Scientist: The starting design is a 75-residue minibinder against FlgB, a rod protein of the bacterial flagellar basal body.

Target: MVDKTILDTIEAALNAAELRHKVYSANIANVDTPGYKKYRISFEEKLQDALKNNNDLLEVQPEIFRITQTSFRNDGNNVNLDEEIVLMNQNTLKYQALSQLAQWFFDRYYTVIGGRRR

Starting binder: MSKLEKLKKKLNEAIEAFMKSSGKSSKEDDMEFLTITVDYMVAASKAAEKGDFEKYEEAVETFAQKVKILILKNQ

This is the structural model for those sequences.
């Protein structure tokens, strides 16, 4: 019997990383938009809290936040292009690692080699 | 190889070592591995937000060490 909780959790983290990439891209696209405030996304900390509290991992959802307390530009826009690019690159590395983990758990649980399945 | 590439290799080696222990692992061990992984992701994300490579190194080393301990408990 295969317990899919771990795979479904990794899939949720992959989806969150994909959404995070879109959030960073949107911030970058608005680097010159007067008054624009950047967005961030929280998921892995919520997942960590669920693990610590023995809560249902599969009910954890990503949450998008608007960051309003800073100004990087005189027009109220707080997007720092270099920061967004660094964060987007790190998120890409996270996505690649999660993709590899998903593949390894899938292969571990579903691969049949030369024999009878249980 | 660069410092970052060495850390990526260390992460991959730890994951691969856990997977090779699969014949002895349990649901509890898989859940502990997930917890170790999530703790790593949170620590690495915080390090990236601050541009703190030393904290990123620390997160990778902690991940590798905890995975090694988990594998040894299954021996």
């Amino acid at each position: 019997m295969v317990d899919k909780t771990i795979l479904d959790t990794i899939e949720a983290a992959l989806n969150a990383a994909e959404l995070r990439h879109k959030v960073y891209s949107a911030n970058i696209a608005n680097v010159d938009t007067p008054g624009y405030k950047k967005y961030r996304i929280s998921f892995e900390e919520k997942l960590q809290d669920a693990l610590k509290n023995n809560n249902d991992l599969l009910e954890v959802q990503p949450e998008i936040f608007r960051i309003t307390q800073t100004s990087f530009r005189n027009d109220g826009n707080n997007v720092n292009l270099d920061e967004e690019i660094v964060l987007m690159n790190q998120n890409t590395l996270k996505y690649q690692a999660l993709s590899q983990l998903a593949q390894w758990f899938f292969d571990r649980y579903y691969t049949v080699i030369g024999g009878r399945r249980r | 190889m660069s410092k970052l590439e060495k850390l990526k290799k260390k992460l991959n080696e730890a994951i691969e070592a856990f997977m090779k222990s699969s014949g002895k692992s349990s649901k509890e061990d898989d859940m502990e591995f997930l917890t170790i992984t999530v703790d790593y992701m949170v620590a690495a994300s915080k390090a990236a937000e601050k541009g703190d490579f030393e904290k990123y190194e620390e997160a990778v080393e902690t991940f590798a060490q905890k995975v090694k301990i988990l594998i040894l408990k299954n021996q």

How does it sit?

Colleague: All structures and binding effects here are computed, not measured. The binder's second helix lies along the target's helices, with L34 against target T9, V38 against target L47, Q48 and L51, and F33 against target L101 and F105. Binder D30 forms a salt bridge with target R108, and S45 hydrogen-bonds to target K94. From the first helix, I15 and M19 reach target L101 and W104. We compare each mutant with the template, the best design so far.

Scientist: If you tried I15M, F33L and E49G in the binder, what would you anticipate for binding?

Colleague: A predicted decline, so the template stays. M15 still meets target L101, and position 49 only grazes the target either way. L33 keeps target L101 but trades F105 for W104. Losing the aromatic contact may matter, though the substitutions aren't separated.

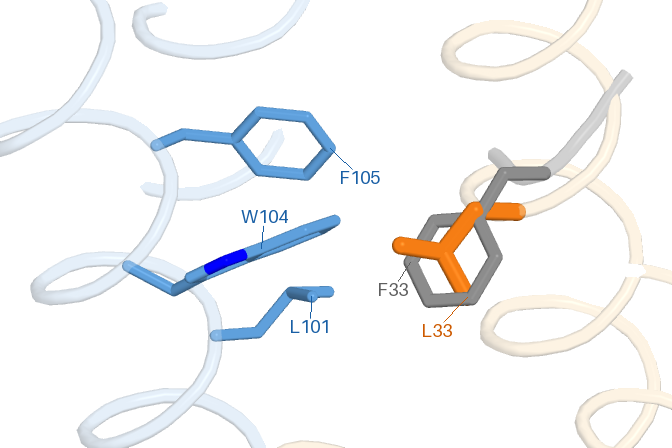
F33L near target L101, W104 and F105, with the old side chain gray, the new one orange and target residues blue. Only one of the repeated predictions is pictured each time, with dashes for its possible hydrogen bonds; the description keeps to bonds found in a majority of the models.

Scientist: Judge the V38S, S45W mutant: does binding drop?

Colleague: Yes, it is predicted to drop sharply. No reliable bound arrangement emerges, so explanations are tentative. Serine would remove nonpolar surface from beside target L47 and L51, while tryptophan puts a bulky ring where a small hydroxyl bonded to target K94.

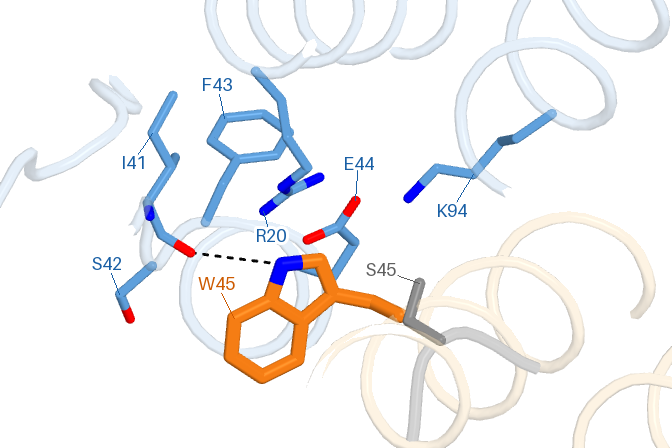
S45W with target R20, E44, K94 and neighbors.

Scientist: I'm deciding whether to order S22T, F33V and V38I. Does that bind better or worse than the template?

Colleague: Worse, in the prediction. T22 reaches target W104, and I38 keeps valine's partners. The shorter V33 retains target F105 but loses L101, which binder T37 now touches. Position 33 may need a larger side chain to span both.

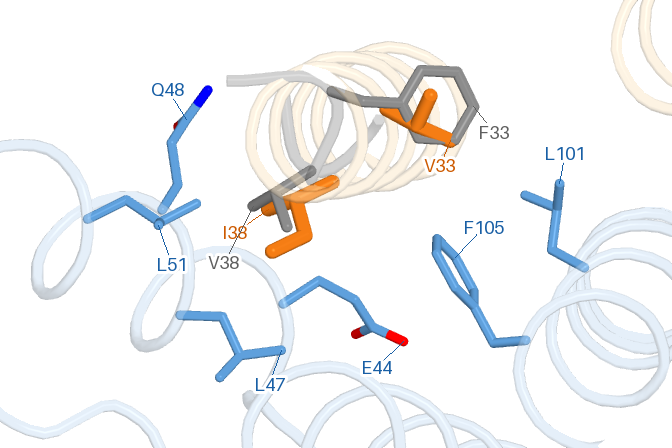
V38I and F33V with target L47, Q48, L51, L101 and F105.

Scientist: Could K8Q with S25M strengthen binding?

Colleague: Yes, predicted binding improves, and this becomes the template. Position 8, in the first helix, shifts from brushing target Q96 to brushing L93. In the loop, M25 still hydrogen-bonds to target R108, through backbone. These small changes don't explain the gain.

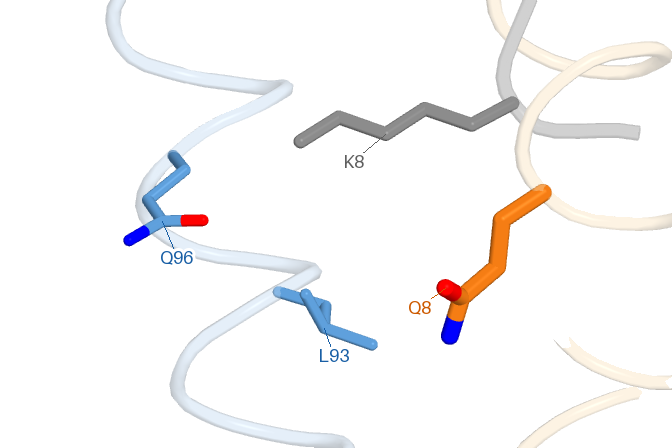
K8Q with target L93 and Q96.

Scientist: Do F18Y, S22K and S45R impair binding?

Colleague: No, predicted binding is left intact, and we keep the template. Y18 and K22 both stay against target W104. R45 gives up the hydrogen bond to target K94 and forms salt bridges with target E44 and E45, but also approaches the positive R20 and K94. Attraction and repulsion may cancel in this patch of mixed charge.

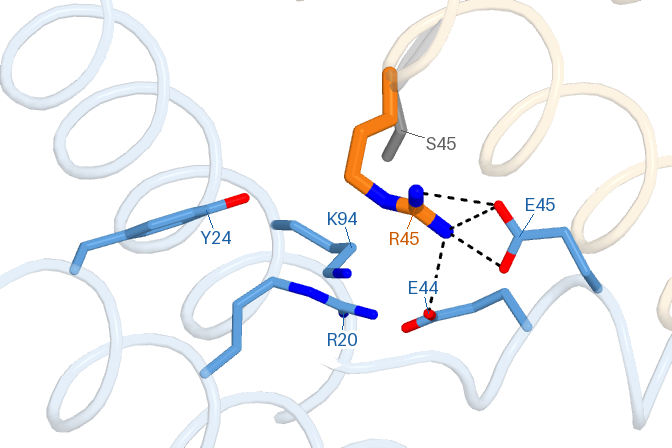
S45R among target R20, Y24, E44, E45 and K94.

Scientist: What would you anticipate from M31F, A48F and Y56H?

Colleague: A large predicted decline. F31 extends beyond target I6 to D3 and T5, and F48 presses against target Q90. In the third helix, H56 loses tyrosine's light touch on that glutamine. The new phenyl rings might crowd the interface, but the contacts identify no single cause.

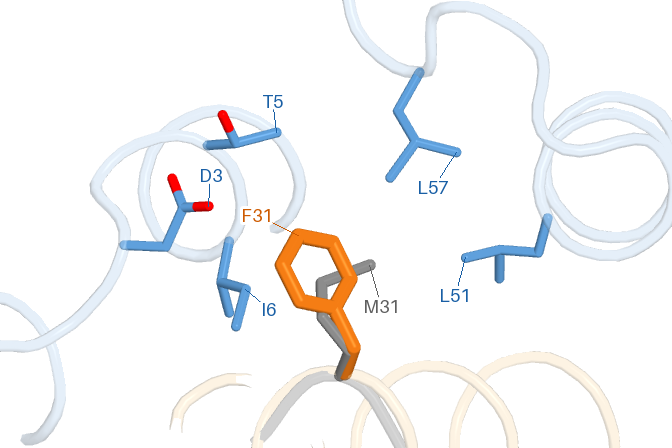
M31F with target D3, T5, I6 and neighbors.

Scientist: Judge K27M, A44S and S45N: does binding drop?

Colleague: No, it climbs in the prediction, and all three enter the template. Where lysine met only target D3, M27 also lies against V2, I6 and Y109, a largely nonpolar patch suited to methionine. S44 adds a hydrogen bond to target K94 where alanine had no steady contact. N45 keeps serine's bond to K94, adds one to target E44 and touches target R20. Its neutral amide can both donate and accept, which plausibly suits these mixed charges. The credit belongs to the set.

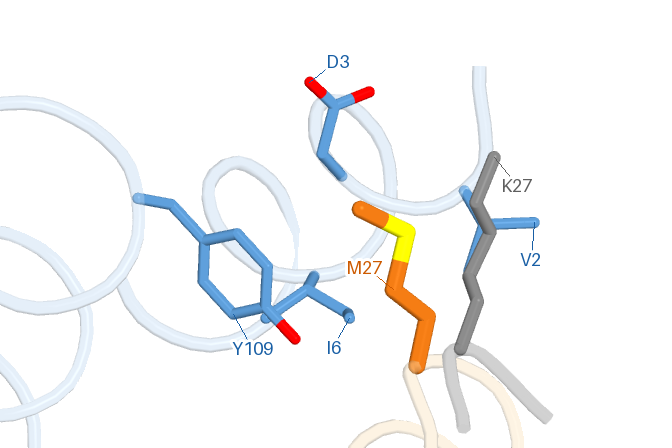
K27M with target V2, D3, I6 and Y109.

Scientist: Before I order E28I, F33L and V42S, is that mutant better or worse than the template?

Colleague: Worse; predicted binding falls. I28 finds target W104 and R108, but L33 trades target L101 for W104. S42 hydrogen-bonds to target Q48 while losing valine's contact with target E45, and binder M27 leaves target V2 and Y109. The new contacts apparently don't compensate, and again the decline accompanies a replacement of F33.

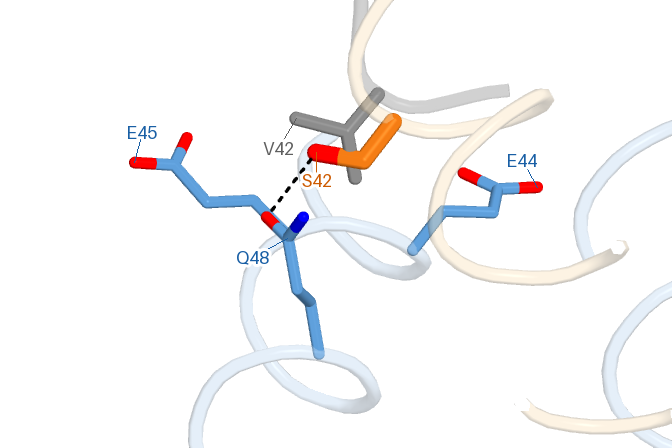
V42S with target E44, E45 and Q48.

Scientist: Could M41L, F53W and V60T boost binding?

Colleague: Yes, they likely do, by the prediction, and this is our new template. L41 keeps target E44 and L98 and exchanges A13 for K94. W53 reaches target V86 from the third helix, where phenylalanine had no lasting contact, while T60 stays off the interface. Binder Y56 also gains a hydrogen bond to target Q90. Together they may seat this end more snugly.

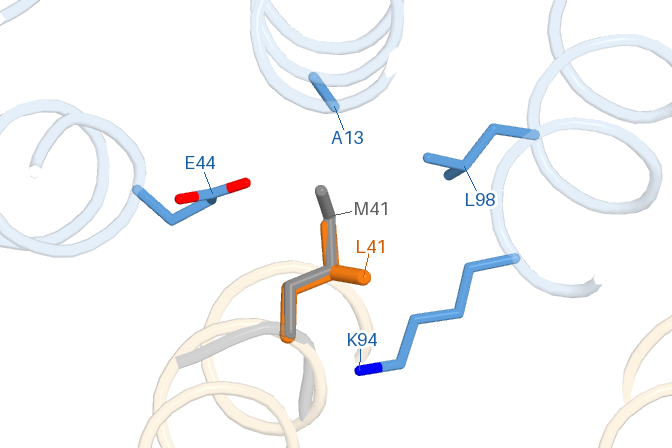
M41L with target A13, E44, K94 and L98.

Scientist: Do L34Y and Y56W impair binding?

Colleague: Yes, severely in the prediction. Y34 keeps target I6, T9 and I10 and hydrogen-bonds to T9, but swaps F105 for L47. W56 loses tyrosine's hydrogen bond to target Q90 and its contact with K94. A polar ring may fit poorly in leucine's mostly nonpolar site, and tryptophan lacks the hydroxyl; either could contribute.

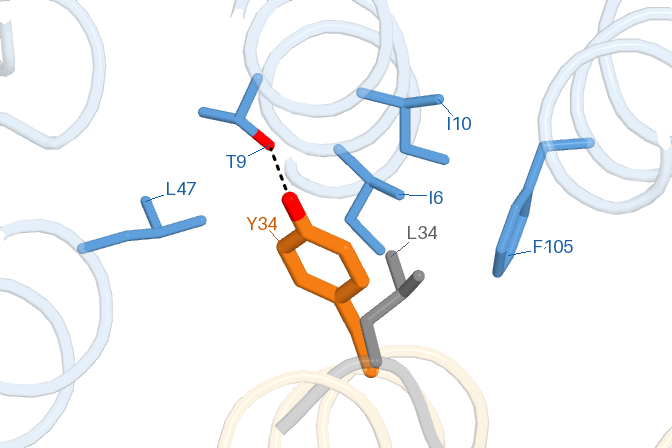
L34Y with target I6, T9, I10, L47 and F105.

Scientist: If you tried E16D, M19K and S22A, what would you expect?

Colleague: Essentially no predicted change, so the template stands. Position 16 is off the interface. K19 loses methionine's contacts with target Q100 and L101 but keeps W104, perhaps through its hydrocarbon stem. A22 retains target W104 and the backbone hydrogen bond to R108, which needs no serine hydroxyl.

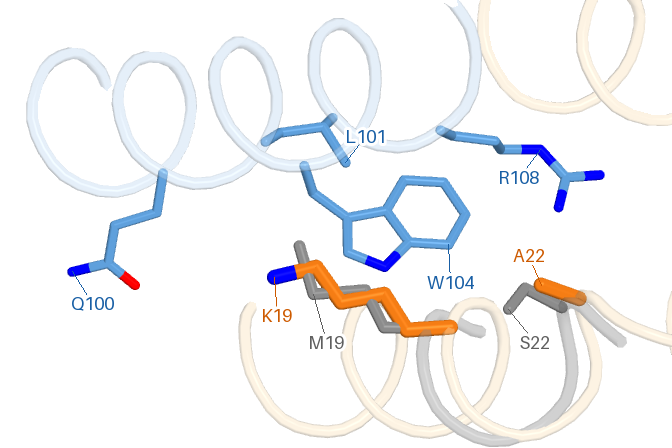
M19K and S22A with target Q100, L101, W104 and R108.

Scientist: Judge M19K and S22A with T37V: does binding drop?

Colleague: No, predicted binding holds steady. K19 and A22 behave as before. In the second helix, V37 skims target L98 and L101, where threonine skimmed only L98. It seems too peripheral for the extra hydrophobicity to pay.

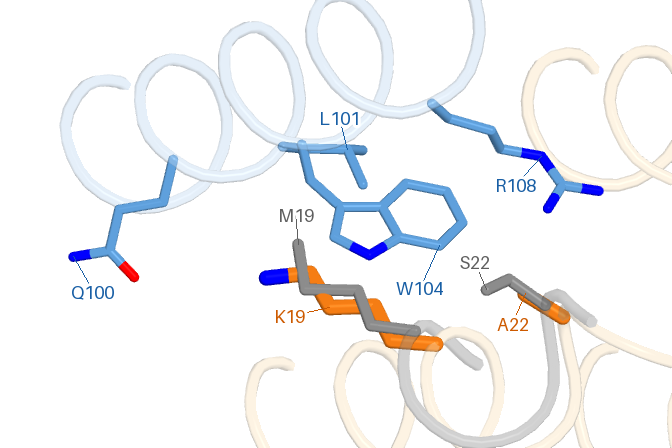
M19K and S22A beside target Q100, L101, W104 and R108.

Scientist: I'm considering ordering D39Y, Y40L and L41M. Better or worse?

Colleague: Far worse, by prediction, with no trustworthy placement on the target. In the template, D39 hydrogen-bonds to target Q48, Y40 rests against target K94, and L41 meets target E44, K94 and L98. Earlier templates accommodated M41, so I suspect the other two substitutions more, without proof.

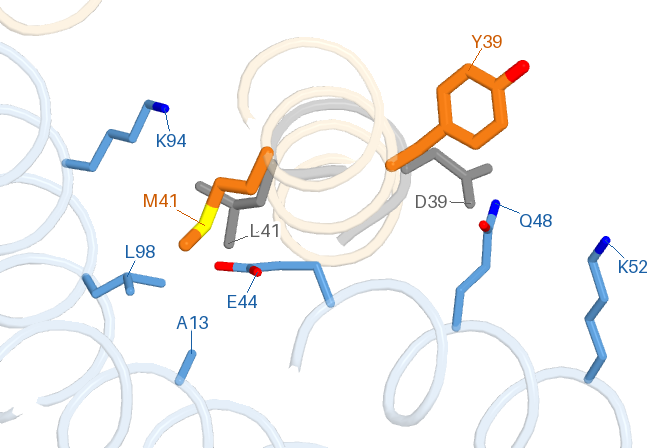
L41M and D39Y with target E44, Q48, K94, L98 and neighbors.

Scientist: Could E16A, F18N and D30A raise affinity?

Colleague: No, predicted affinity falls steeply. Position 16 remains out of contact, but N18 loses phenylalanine's hold on target W104 and F105. A30 still touches target Y109 but loses the hydrogen bond to it, the salt bridge to R108 and the contact with F105. Removing aromatic packing and charge pairing together probably loosens this end.

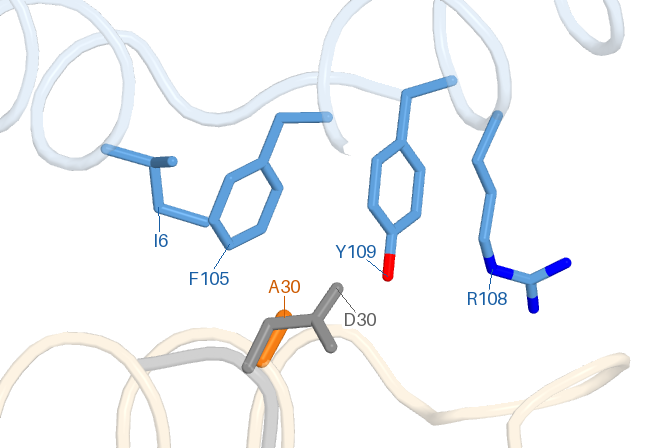
D30A with target I6, F105, R108 and Y109.

Scientist: Do F18Y and M19K impair binding?

Colleague: No, it stays level in the prediction. Both remain against target W104, although Y18 loses F105 and K19 loses Q100 and L101. Tyrosine preserves the ring that asparagine lacked, which suggests an aromatic side chain serves position 18.

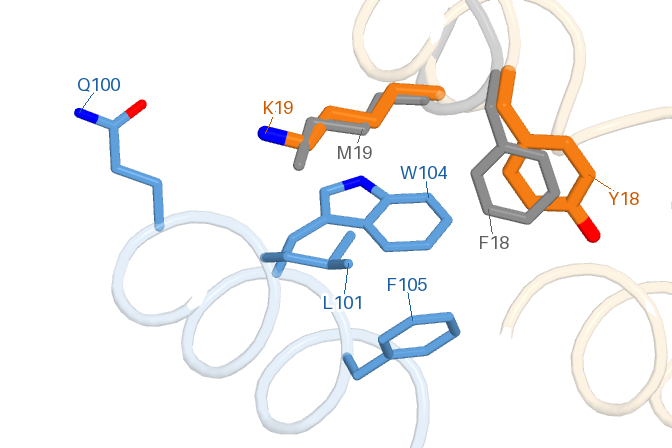
M19K and F18Y with target Q100, L101, W104 and F105.

Scientist: What would you anticipate from just M19K and S22A?

Colleague: Essentially the same predicted binding. K19 again keeps only target W104, and A22 preserves serine's contacts. With no third substitution, this is cleaner evidence that methionine's extra reach to target Q100 and L101 is dispensable.

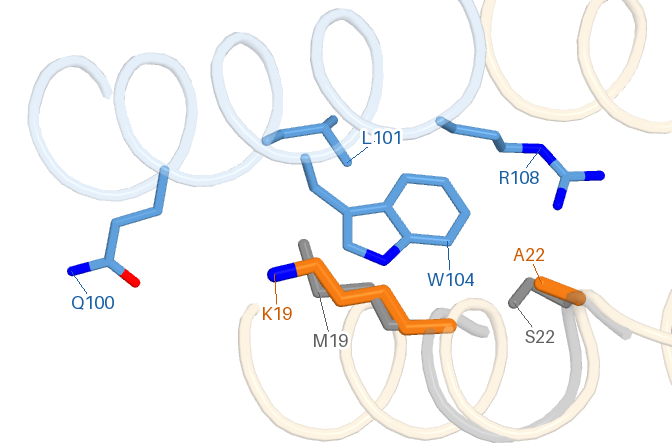
The M19K, S22A pair with target Q100, L101, W104 and R108.

Scientist: Judge M19K, S22A and I36M: does binding drop?

Colleague: No, the prediction holds steady. The pair still meets target W104, and position 36, in the second helix, has no persistent contact as isoleucine or methionine. Binder M31 picks up target T9 without evident benefit.

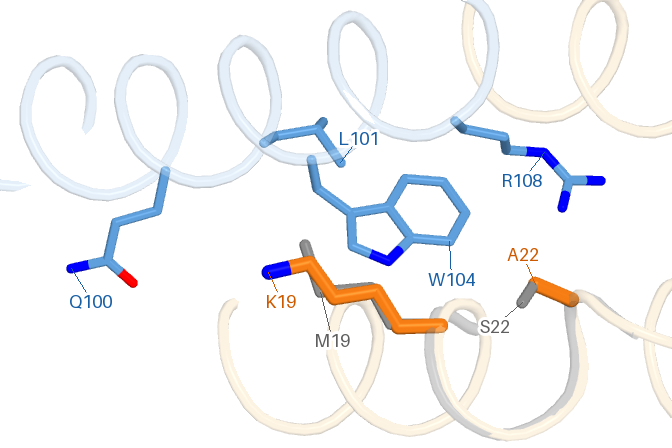
M19K and S22A near target Q100, L101, W104 and R108.

Scientist: Suppose I order S21N, I36M and T37V. Better or worse than the template?

Colleague: Neither; predicted binding is about the same. Positions 21 and 36 stay clear of the target, and V37 again only brushes target L98 and L101. Such marginal sites appear to offer little leverage.

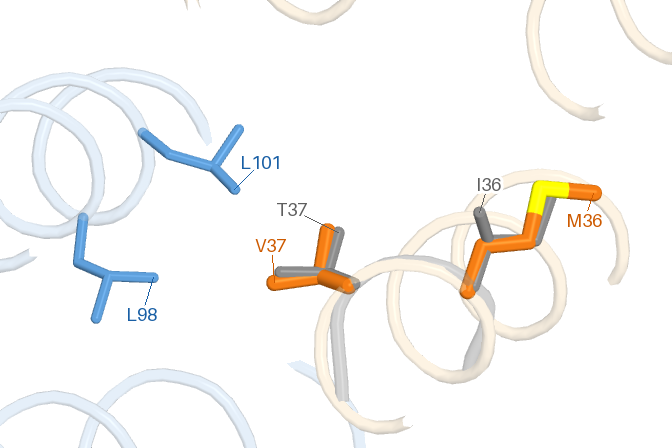
T37V and I36M with target L98 and L101.

Scientist: Could L41F, E49N and Y56F boost binding?

Colleague: No, a large reduction is predicted. F41 keeps leucine's partners, though with more bulk. N49 retains only target R40, losing glutamate's salt bridge to R20, hydrogen bond to Y24 and contact with L87. F56 loses the hydrogen bond to target Q90 and the contact with K94. Those missing polar links are a plausible cause.

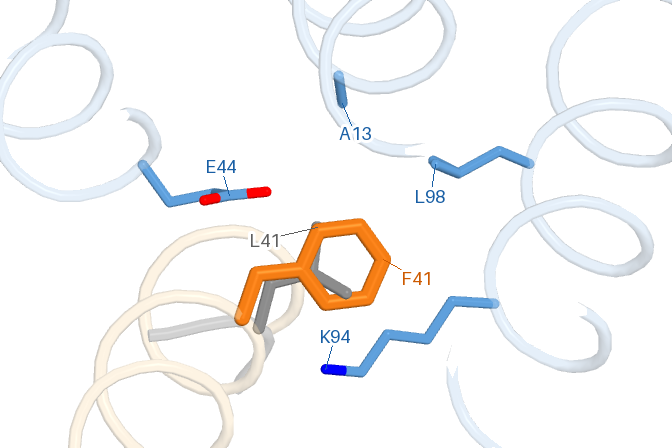
L41F with target A13, E44, K94 and L98.

Scientist: Which design comes out best overall?

Colleague: The template carrying K8Q, S25M, K27M, A44S, S45N, M41L, F53W and V60T. It is predicted to bind far better than the starting design, and its modelled interface is confident.

Final binder: MSKLEKLQKKLNEAIEAFMKSSGKMSMEDDMEFLTITVDYLVASNKAAEKGDWEKYEEATETFAQKVKILILKNQ

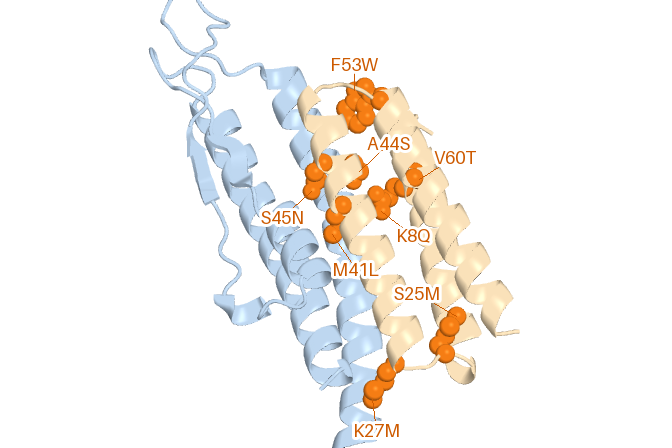
The final complex, with the target pale blue, the binder pale orange and side chains that differ from the start as orange spheres.

Scientist: So what does this target want from a binder?

Colleague: The predictions favor a nonpolar core with well-placed polar partners, though grouped substitutions leave individual contributions uncertain. On the binder, that means aromatic rings at 18 and 33 against target L101, W104 and F105, and aliphatic side chains at 34, 38 and 41 against target I6, I10, L47, L51 and L98. Methionine at 27 covers the target's N-terminal patch, and tryptophan at 53 reaches target V86.

Around that core, they favor acidic D30 and E49 opposite target R108 and R20, D39 bonded to target Q48, neutral polar S44 and N45 beside target K94, and Y56 bonded to target Q90. Binder positions 16, 19, 21, 22, 36 and 37 tolerate some change. The predictions argue against shrinking F33, replacing Y56, stripping those acidic groups or putting bulky rings at 31, 34, 41, 45 or 48, since every mutant containing such a change fares worse.